Side-chain substitutions in a nanobody against a cupin domain

The target is a cupin type-2 domain-containing protein from Bacteroidales: MSNIKIMNKGEKYAHATIGCIKGFEGKQFVKEATEATSCEISLGTLQTGMLVPFFHNHKANEENYIILSGTGKFQVNDDVFEIGEGSVIRVSPGCDRNLKCTSAEPMTYICIQAKDGSLEGYTMTDAEITERENLL

The starting binder is a nanobody (VHH) of 119 residues: QVQLVESGGGLVQAGGSLRLSCAASGSLDGEYIIGWYRQAPGKQRELVAAISDDGGINYADSVKGRFTISRDNAKNTVYLQMNSLKPGDTAVYYCNLQIITPEYWPVYWGQGTQVTVSS

The two are predicted to dock like this:
């Protein structure tokens, strides 16, 4: 079983944690813990020199990778490029992809998988400023 | 929880051969990737070879044509046949298993086995 912990869960929001990302090795999906319905988020850590030894692609879903720490290389089909903290990589359906940690520290990342083309709104068109007592 | 036990390392002359074994506790069912990484002193751990549950195989370029990965499902054991060994192959070799489930892809490591290739 995963190391994911439910911190709070209700109809309007859910909060879960996998603890220290760098102390975790592998890939953890969070969809069931948060009951997400619009995308599948995973958090992963690759130790130095690690990669997934096989490529994969998706038939219908777009993936976005966000590198949180460490450095490495990312490959899409035959294209290879350097990645590091702050890199964001969108991969379209049908494209083979993989990534590798090349730094001494582990490379941590988020992968967000969603149906290609499903974004119908964004902050300027979907968001509304509201009034509420700040309790923070 | 899966335990991995490596064996077969040792000291060998350049040009020689060794066969590494990695035995997994319990049956390896479902989707998984199992294989070998190595780490030489002062260097980063690197992929050597891996085999998937459906038989796909990947080798590092530095070992292609010299090393062969295989498995015996009845014994839950993966092997690495290492031929034409070079001093540059000297390293601790680690068995690595990644189990693939819909919720979680845990990674397991063996304790490693030393391979030393003398000139």
């Amino acid at each position: 079983m995963s190391n994911i912990k439910i911190m709070n869960k209700g109809e309007k929001y859910a909060h879960a944690t996998i603890g220290c990302i760098k102390g975790f090795e592998g890939k953890q999906f969070v969809k069931e813990a948060t009951e997400a319905t619009s995308c599948e988020i995973s958090l992963g850590t690759l130790q130095t020199g690690m990669l997934v030894p096989f490529f994969h692609n998706h038939k219908a879903n777009e993936e976005n990778y966000i590198i949180l720490s460490g450095t490495g290389k990312f490959q899409v089909n035959d294209d290879v490029f350097e990645i590091g903290e702050g890199s964001v990589i969108r991969v379209s359906p049908g494209c083979d992809r993989n990534l590798k940690c090349t730094s001494a520290e582990p490379m941590t990342y988020i992968c967000i998988q969603a149906k290609d083309g499903s974004l119908e709104g964004y902050t300027m068109t979907d968001a509304e400023i509201t009034e509420r007592e700040n309790l923070l | 929880q899966v335990q991995l036990v490596e064996s077969g390392g040792g000291l060998v002359q350049a040009g020689g051969s060794l066969r590494l074994s990695c035995a997994a506790s319990g049956s390896l069912d479902g989707e998984y990737i199992i294989g070998w990484y190595r780490q030489a002193p002062g260097k980063q751990r690197e992929l050597v070879a891996a085999i998937s549950d459906d038989g796909g195989i990947n080798y590092a370029d530095s070992v292609k044509g010299r090393f062969t990965i295989s498995r015996d499902n009845a014994k839950n054991t993966v092997y690495l046949q290492m031929n034409s060994l070079k001093p540059g192959d000297t390293a601790v070799y680690y068995c690595n298993l990644q189990i693939i489930t819909p919720e979680y892809w845990p990674v397991y490591w063996g304790q490693g086995t030393q391979v030393t290739v003398s000139s």

Residues are numbered sequentially along each chain, not by an antibody scheme. All structures and effects on binding described here are computed, not measured.

The site has two main parts. One is the target's loop from T48 to F54, which includes the hydrophobic run M50, L51, V52, P53 and F54. The binder rests I33 of CDR1 and A50, S52 and N58 of CDR2 against the P53 and F54 end, while its framework residues Y37, Q44, L47 and W109 lie further along the loop. The other part runs from the target's F24 to F29, with M1, S2 and E32 nearby, and meets CDR3. Here the binder's E103 and W105 form backbone hydrogen bonds with the target's F29 and K27.

Each step is compared with the baseline, the best design so far. Substituted positions always belong to the binder.

The first step is S52T+G56K, and this variant is predicted to bind the target better than the starting design. T52 packs against the target's F54 as serine did, and K56, like the glycine before it, only grazes that ring. Both bring more carbon near an aromatic surface, which may help, but the contacts show no clear cause. The pair enters the baseline.

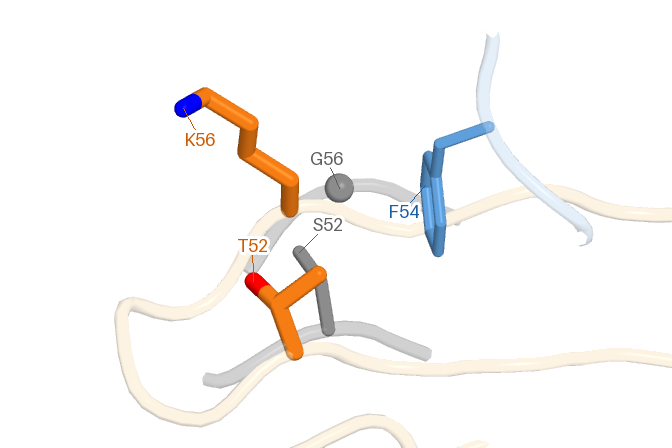
S52T+G56K beside the target's F54, with old side chains in gray, new ones in orange and target residues in blue. Throughout, dashed lines are the polar contacts of just the one model drawn; the discussion ignores those that don't recur across predictions.

The N58I+Y108I variant is expected to bind about as tightly as the baseline and is not kept. N58 hydrogen-bonds to the backbone of the target's P53 and packs on F54. Isoleucine cannot make that bond but packs on both residues, plausibly an even trade. Position 108 gives up only a faint contact with the target's M1.

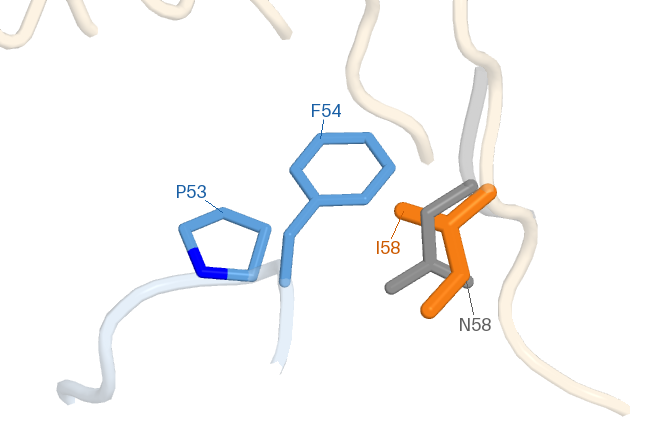
N58I with the target's P53 and F54.

With Q98I+P102K, the binder is a stronger predicted hit than the baseline. The polar Q98 scarcely reaches the target's G26 and V52, whereas I98 packs against M50 and V52, a natural match for an aliphatic side chain. The binder's L47 also gains contact with the target's L51, and V107 with G26 and M50. K102 skims the target's F29 just as proline did. Position 98 is therefore the likelier source of the gain, though it is not tested alone. Both substitutions are carried forward.

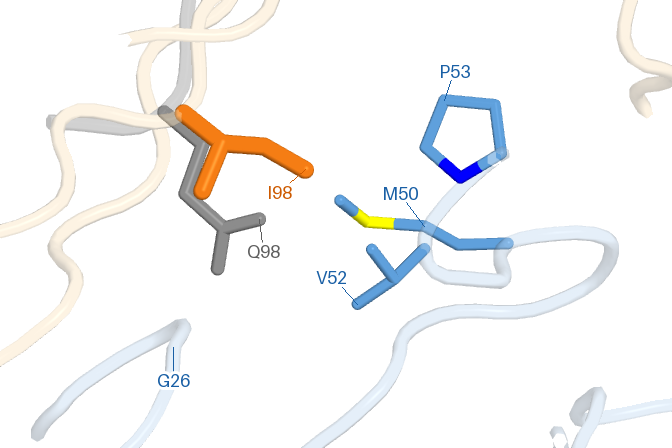
Q98I among the target's G26, M50, V52 and P53.

In the model, T52Y+Y104L performs far worse than the baseline. Y52 still packs on the target's F54, and L104 keeps S2, F24 and Q28 while losing M1. Contacts shift elsewhere too: the binder's Y37 loses its hydrogen bond to the backbone of the target's L51, and L47 leaves L51 and P53. A bulky ring at 52 may push the binder into a different seating on the loop. The pair is discarded.

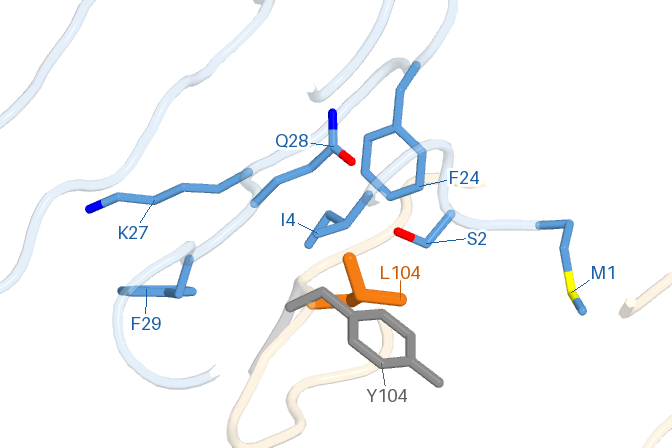
Y104L with the target's M1, S2, F24, Q28 and neighbouring residues.

Modeling suggests that the binder retains its affinity with E103D+Y104V, so the baseline stands. D103 keeps the backbone hydrogen bond to the target's F29 and still places a negative charge near E32. V104 reaches only S2, giving up M1, F24 and Q28. The tyrosine's broad contact thus seems dispensable, which casts more suspicion on T52Y in the previous step.

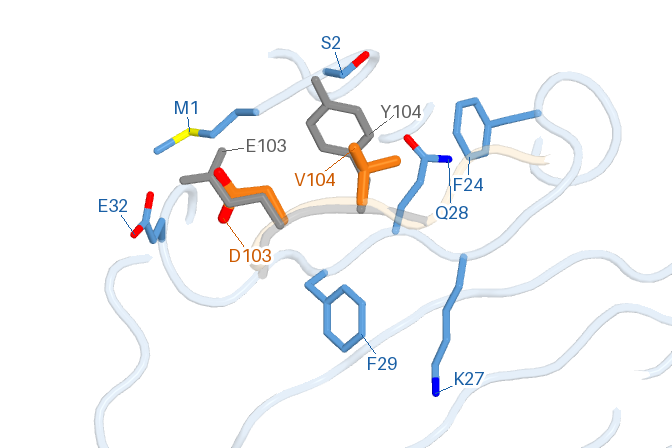
E103D+Y104V near the target's M1, S2, F24, Q28, F29 and E32.

The I33T+P106D complex is computed to be far weaker than that of the baseline. T33 still touches the target's P53 and F54, but with a smaller, more polar side chain. D106 trades proline's packing on F24 for contact with M1, including a hydrogen bond to its backbone. Meanwhile the binder's I98 slips from the target's M50 and V52 to P53. Either substitution could be responsible, since both put polar groups where nonpolar ones met hydrophobic surface. Neither is kept.

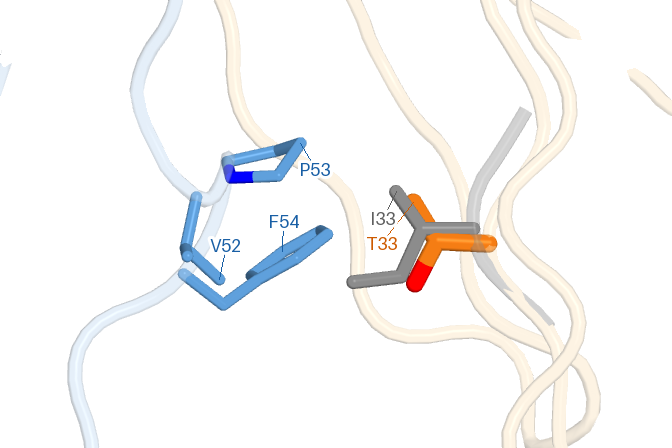
I33T beside the target's V52, P53 and F54.

For I99L+E103T, the prediction is no gain and no loss. Position 99 has no lasting contact with the target as either residue. T103 removes the like charge near the target's E32 and preserves the backbone bond to F29. Relieving a repulsion might be expected to help, but no benefit appears, and the baseline is unchanged.

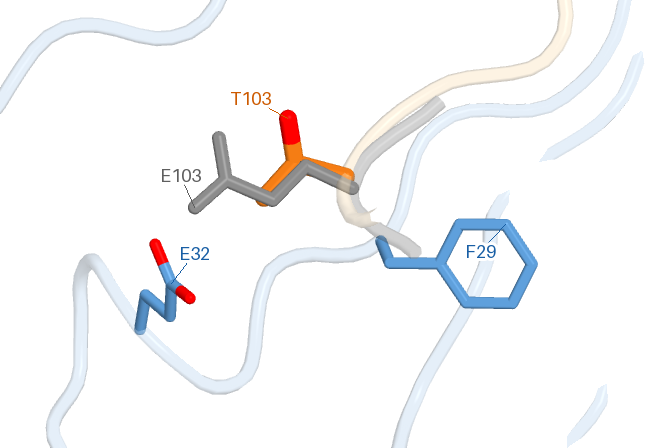
E103T with the target's F29 and E32.

The I98N+W105R variant is predicted to bind far less tightly than the baseline and is dropped. N98 loses the packing on the target's M50 and V52 and finds no stable replacement. R105 keeps the backbone bond to K27 and the contact with F29, but no longer packs on K27, a lysine that is a poor partner for another positive charge. Both substitutions remove hydrophobic surface, and their shares of the loss cannot be separated.

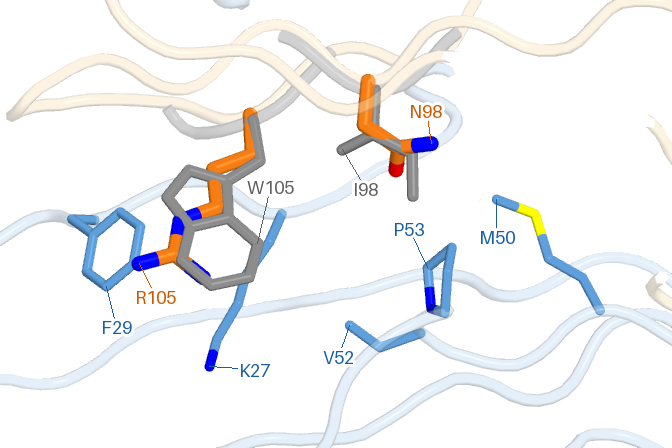
I98N+W105R with the target's K27, F29, M50, V52 and P53.

The binder with I51A+I57M is a comparable hit to the baseline in the model. Both positions only brush the target's F54, before and after. Side chains so marginal to the interface apparently have room to vary, and the pair is not adopted.

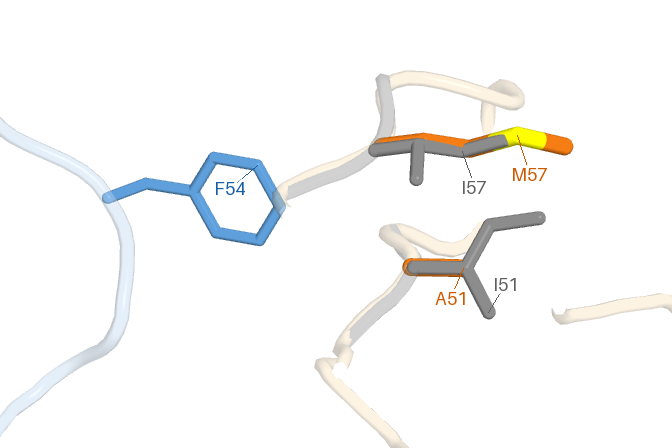
I51A+I57M near the target's F54.

Against the target, A50S+W105F is predicted to perform worse than the baseline and is set aside. The binder's A50 packs on the target's P53 and F54, while the more polar S50 holds only P53. F105 keeps tryptophan's backbone bond to K27 and its packing on K27 and F29, though with a smaller ring. The cost could come from the hydroxyl at 50, the reduced aromatic surface at 105, or both.

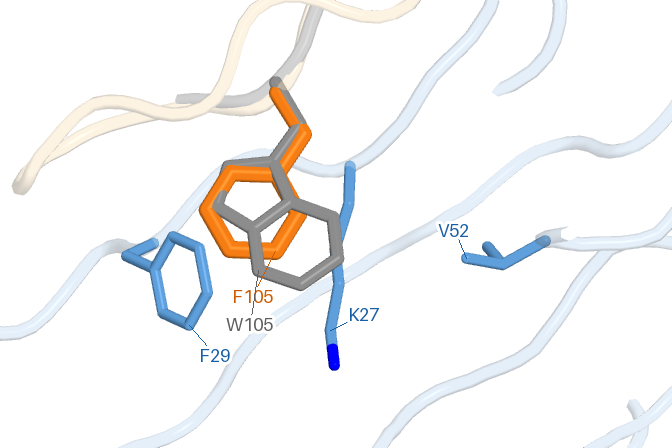
W105F with the target's K27, F29 and V52.

With N58K+E103T, the modelled affinity holds steady and the baseline stays. K58 packs on the target's F54 but lacks asparagine's hydrogen bond to the P53 backbone. As with isoleucine at 58, the design manages without that bond. T103 again keeps the backbone link to the target's F29.

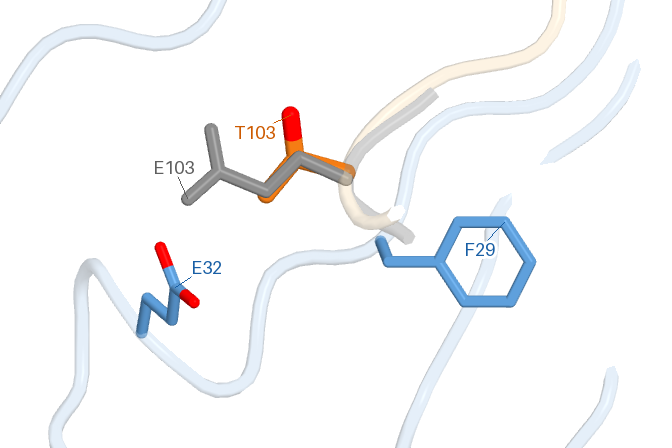
E103T beside the target's F29 and E32.

The T52L+E103D complex is expected to be as tight as that of the baseline, which remains in place. L52 packs on the target's F54 as threonine did, although the binder's A50 loses touch with that ring. D103 behaves like glutamate, bonded to the F29 backbone and close to E32. Position 52 thus accepts a medium aliphatic side chain, so any trouble with tyrosine there may lie in its larger, rigid ring.

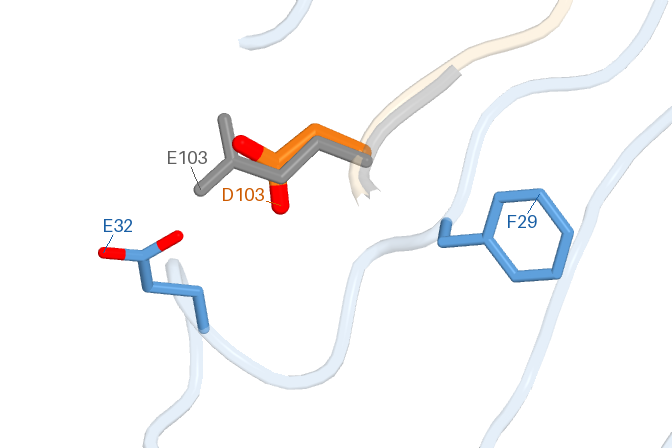
E103D with the target's F29 and E32.

The I57V+I98R variant is computed to bind the target far worse and is rejected. V57 is as peripheral to the target's F54 as isoleucine was. R98 replaces the packing on M50 and V52 with glancing contacts to G26, K27, L46 and V52, and the binder's V107 comes away from the target's G26 and M50. Since methionine is tolerated at 57, arginine is the probable cause: a long, charged side chain suits this hydrophobic patch poorly.

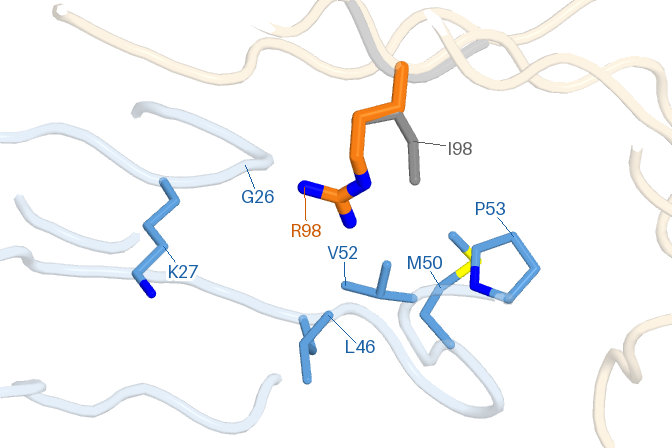
I98R among the target's G26, K27, L46, M50, V52 and P53.

The E103S+P106V variant is predicted to bind about as tightly as the baseline and is not retained. S103 keeps the backbone bond to the target's F29 and replaces the like-charge pairing with a hydrogen bond to E32. V106 packs on F24 as proline did. The binder's I98 loses the target's V52 while W105 picks it up. Even an attractive contact with E32 brings no net gain here.

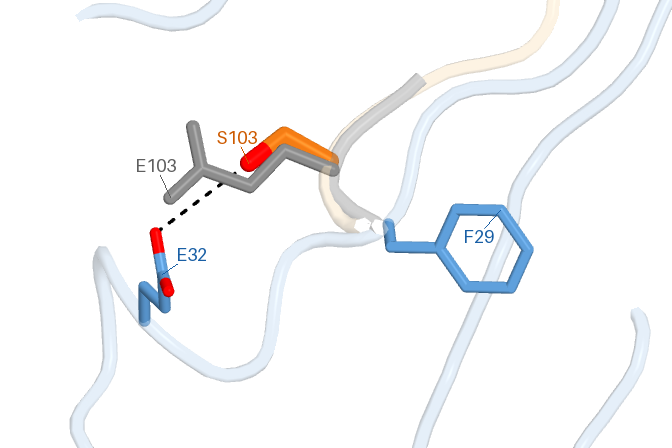
E103S beside the target's F29 and E32.

With A50Y+I51S, the binder is a far weaker predicted hit than the baseline. Y50 gains a hydrogen bond to the backbone of the target's P53 but loses F54, and S51 gives up a slight contact with that ring. The binder's Y37 loses its bond to the target's L51, L47 leaves P53, and T52 leaves F54. Since alanine is tolerated at 51, the likelier explanation is that tyrosine is too large for position 50 and displaces its neighbours. The pair is dropped.

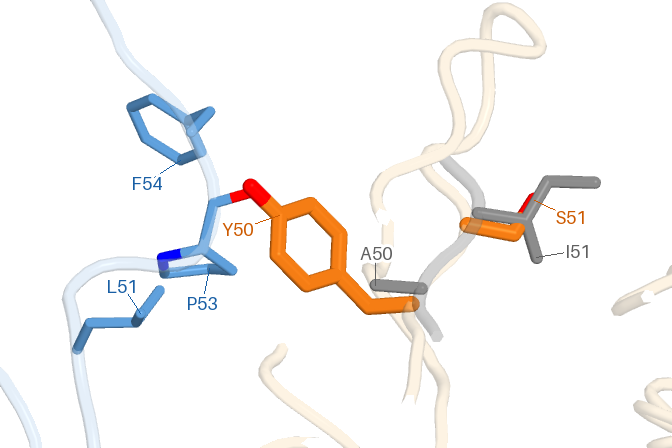
A50Y+I51S with the target's L51, P53 and F54.

In the model, I57T+P106I performs on par with the baseline and does not replace it. T57 remains at the fringe of the target's F54, and I106 takes over proline's packing on F24. Position 106 appears to accept other nonpolar side chains without needing proline's ring.

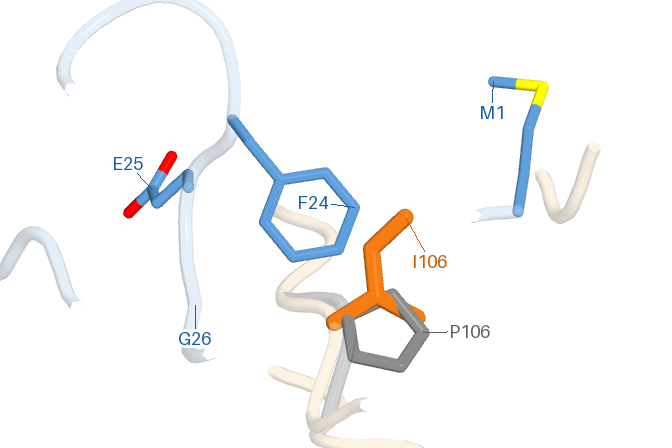
P106I with the target's M1, F24, E25 and G26.

Modeling suggests that affinity is also preserved with E103T+P106I, leaving the baseline as it is. T103 holds the backbone bond to the target's F29, and I106 packs on F24. As with the other substitutions at 106 that stay nonpolar, the target's V52 passes from the binder's I98 to W105, which may explain why losing that I98 contact has no apparent cost.

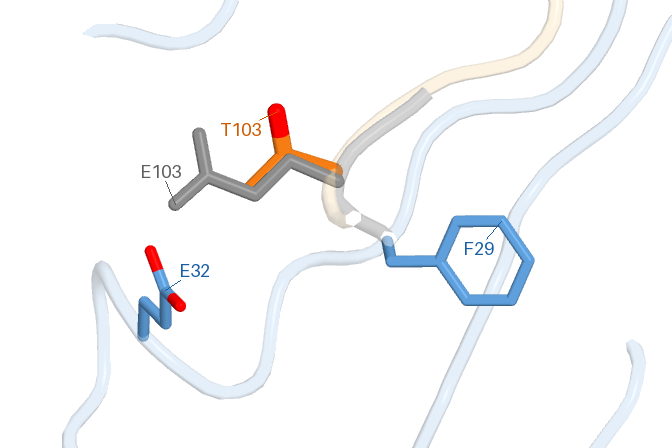
E103T near the target's F29 and E32.

The D29F+K56L complex is computed to be as tight as that of the baseline and is not adopted. Position 29 has no persistent contact with the target as either residue. K56 packs on the target's F54 in the current baseline, and L56 does the same, which suggests that the lysine offers its hydrocarbon stem more than its charge.

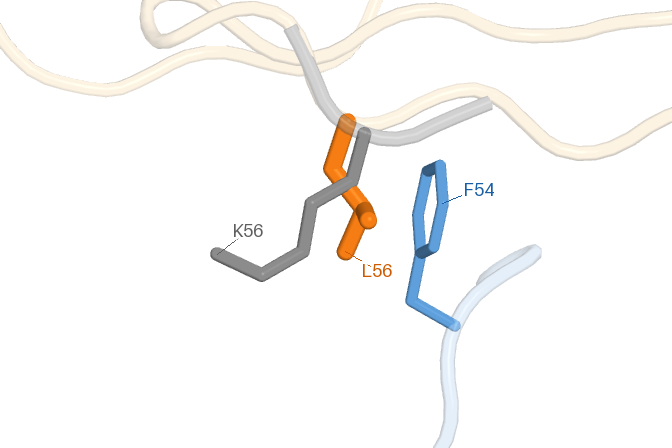
K56L beside the target's F54.

The best design overall carries S52T+G56K+Q98I+P102K. It is predicted to bind far better than the starting design, and its interface is modelled with confidence.

Its sequence is: QVQLVESGGGLVQAGGSLRLSCAASGSLDGEYIIGWYRQAPGKQRELVAAITDDGKINYADSVKGRFTISRDNAKNTVYLQMNSLKPGDTAVYYCNLIIITKEYWPVYWGQGTQVTVSS

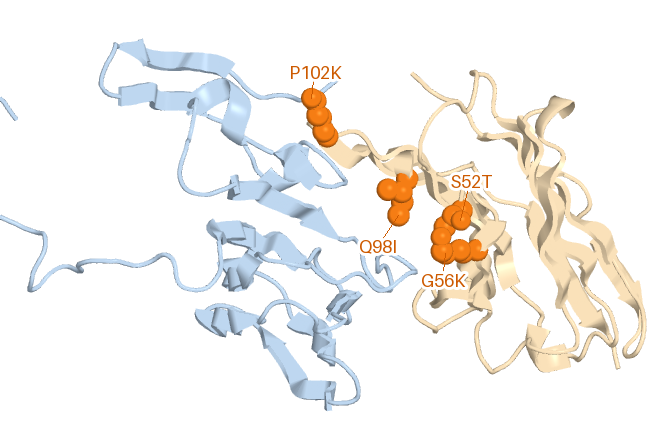
The whole final complex, with the target in pale blue, the binder in pale orange and the side chains that differ from the start as orange spheres.

The predictions favor a binder that covers the target's M50 to F54 loop with closely fitting, mostly nonpolar side chains. The best supported choice is isoleucine at 98, against M50 and V52, as variants with asparagine or arginine there fare far worse. Around the target's P53 and F54, they favor keeping I33 and the small A50, with threonine or leucine at 52 and lysine or leucine at 56. The framework residues Y37, Q44, L47 and W109 complete this surface, although none is varied.

Along the target's F24 to F29 stretch, the favored design makes backbone hydrogen bonds from 103, 105 and 107, with tryptophan at 105 and a nonpolar residue at 106. The side chains at 57, 58 and 103 have considerable freedom, and easing the repulsion with the target's E32 brings no predicted benefit. With the caution that every substitution is tested in a pair, the predictions argue against tyrosine at 50 or 52, against polar or charged residues at 33, 98, 105 or 106, and against gaining a hydrogen bond at the expense of hydrophobic fit.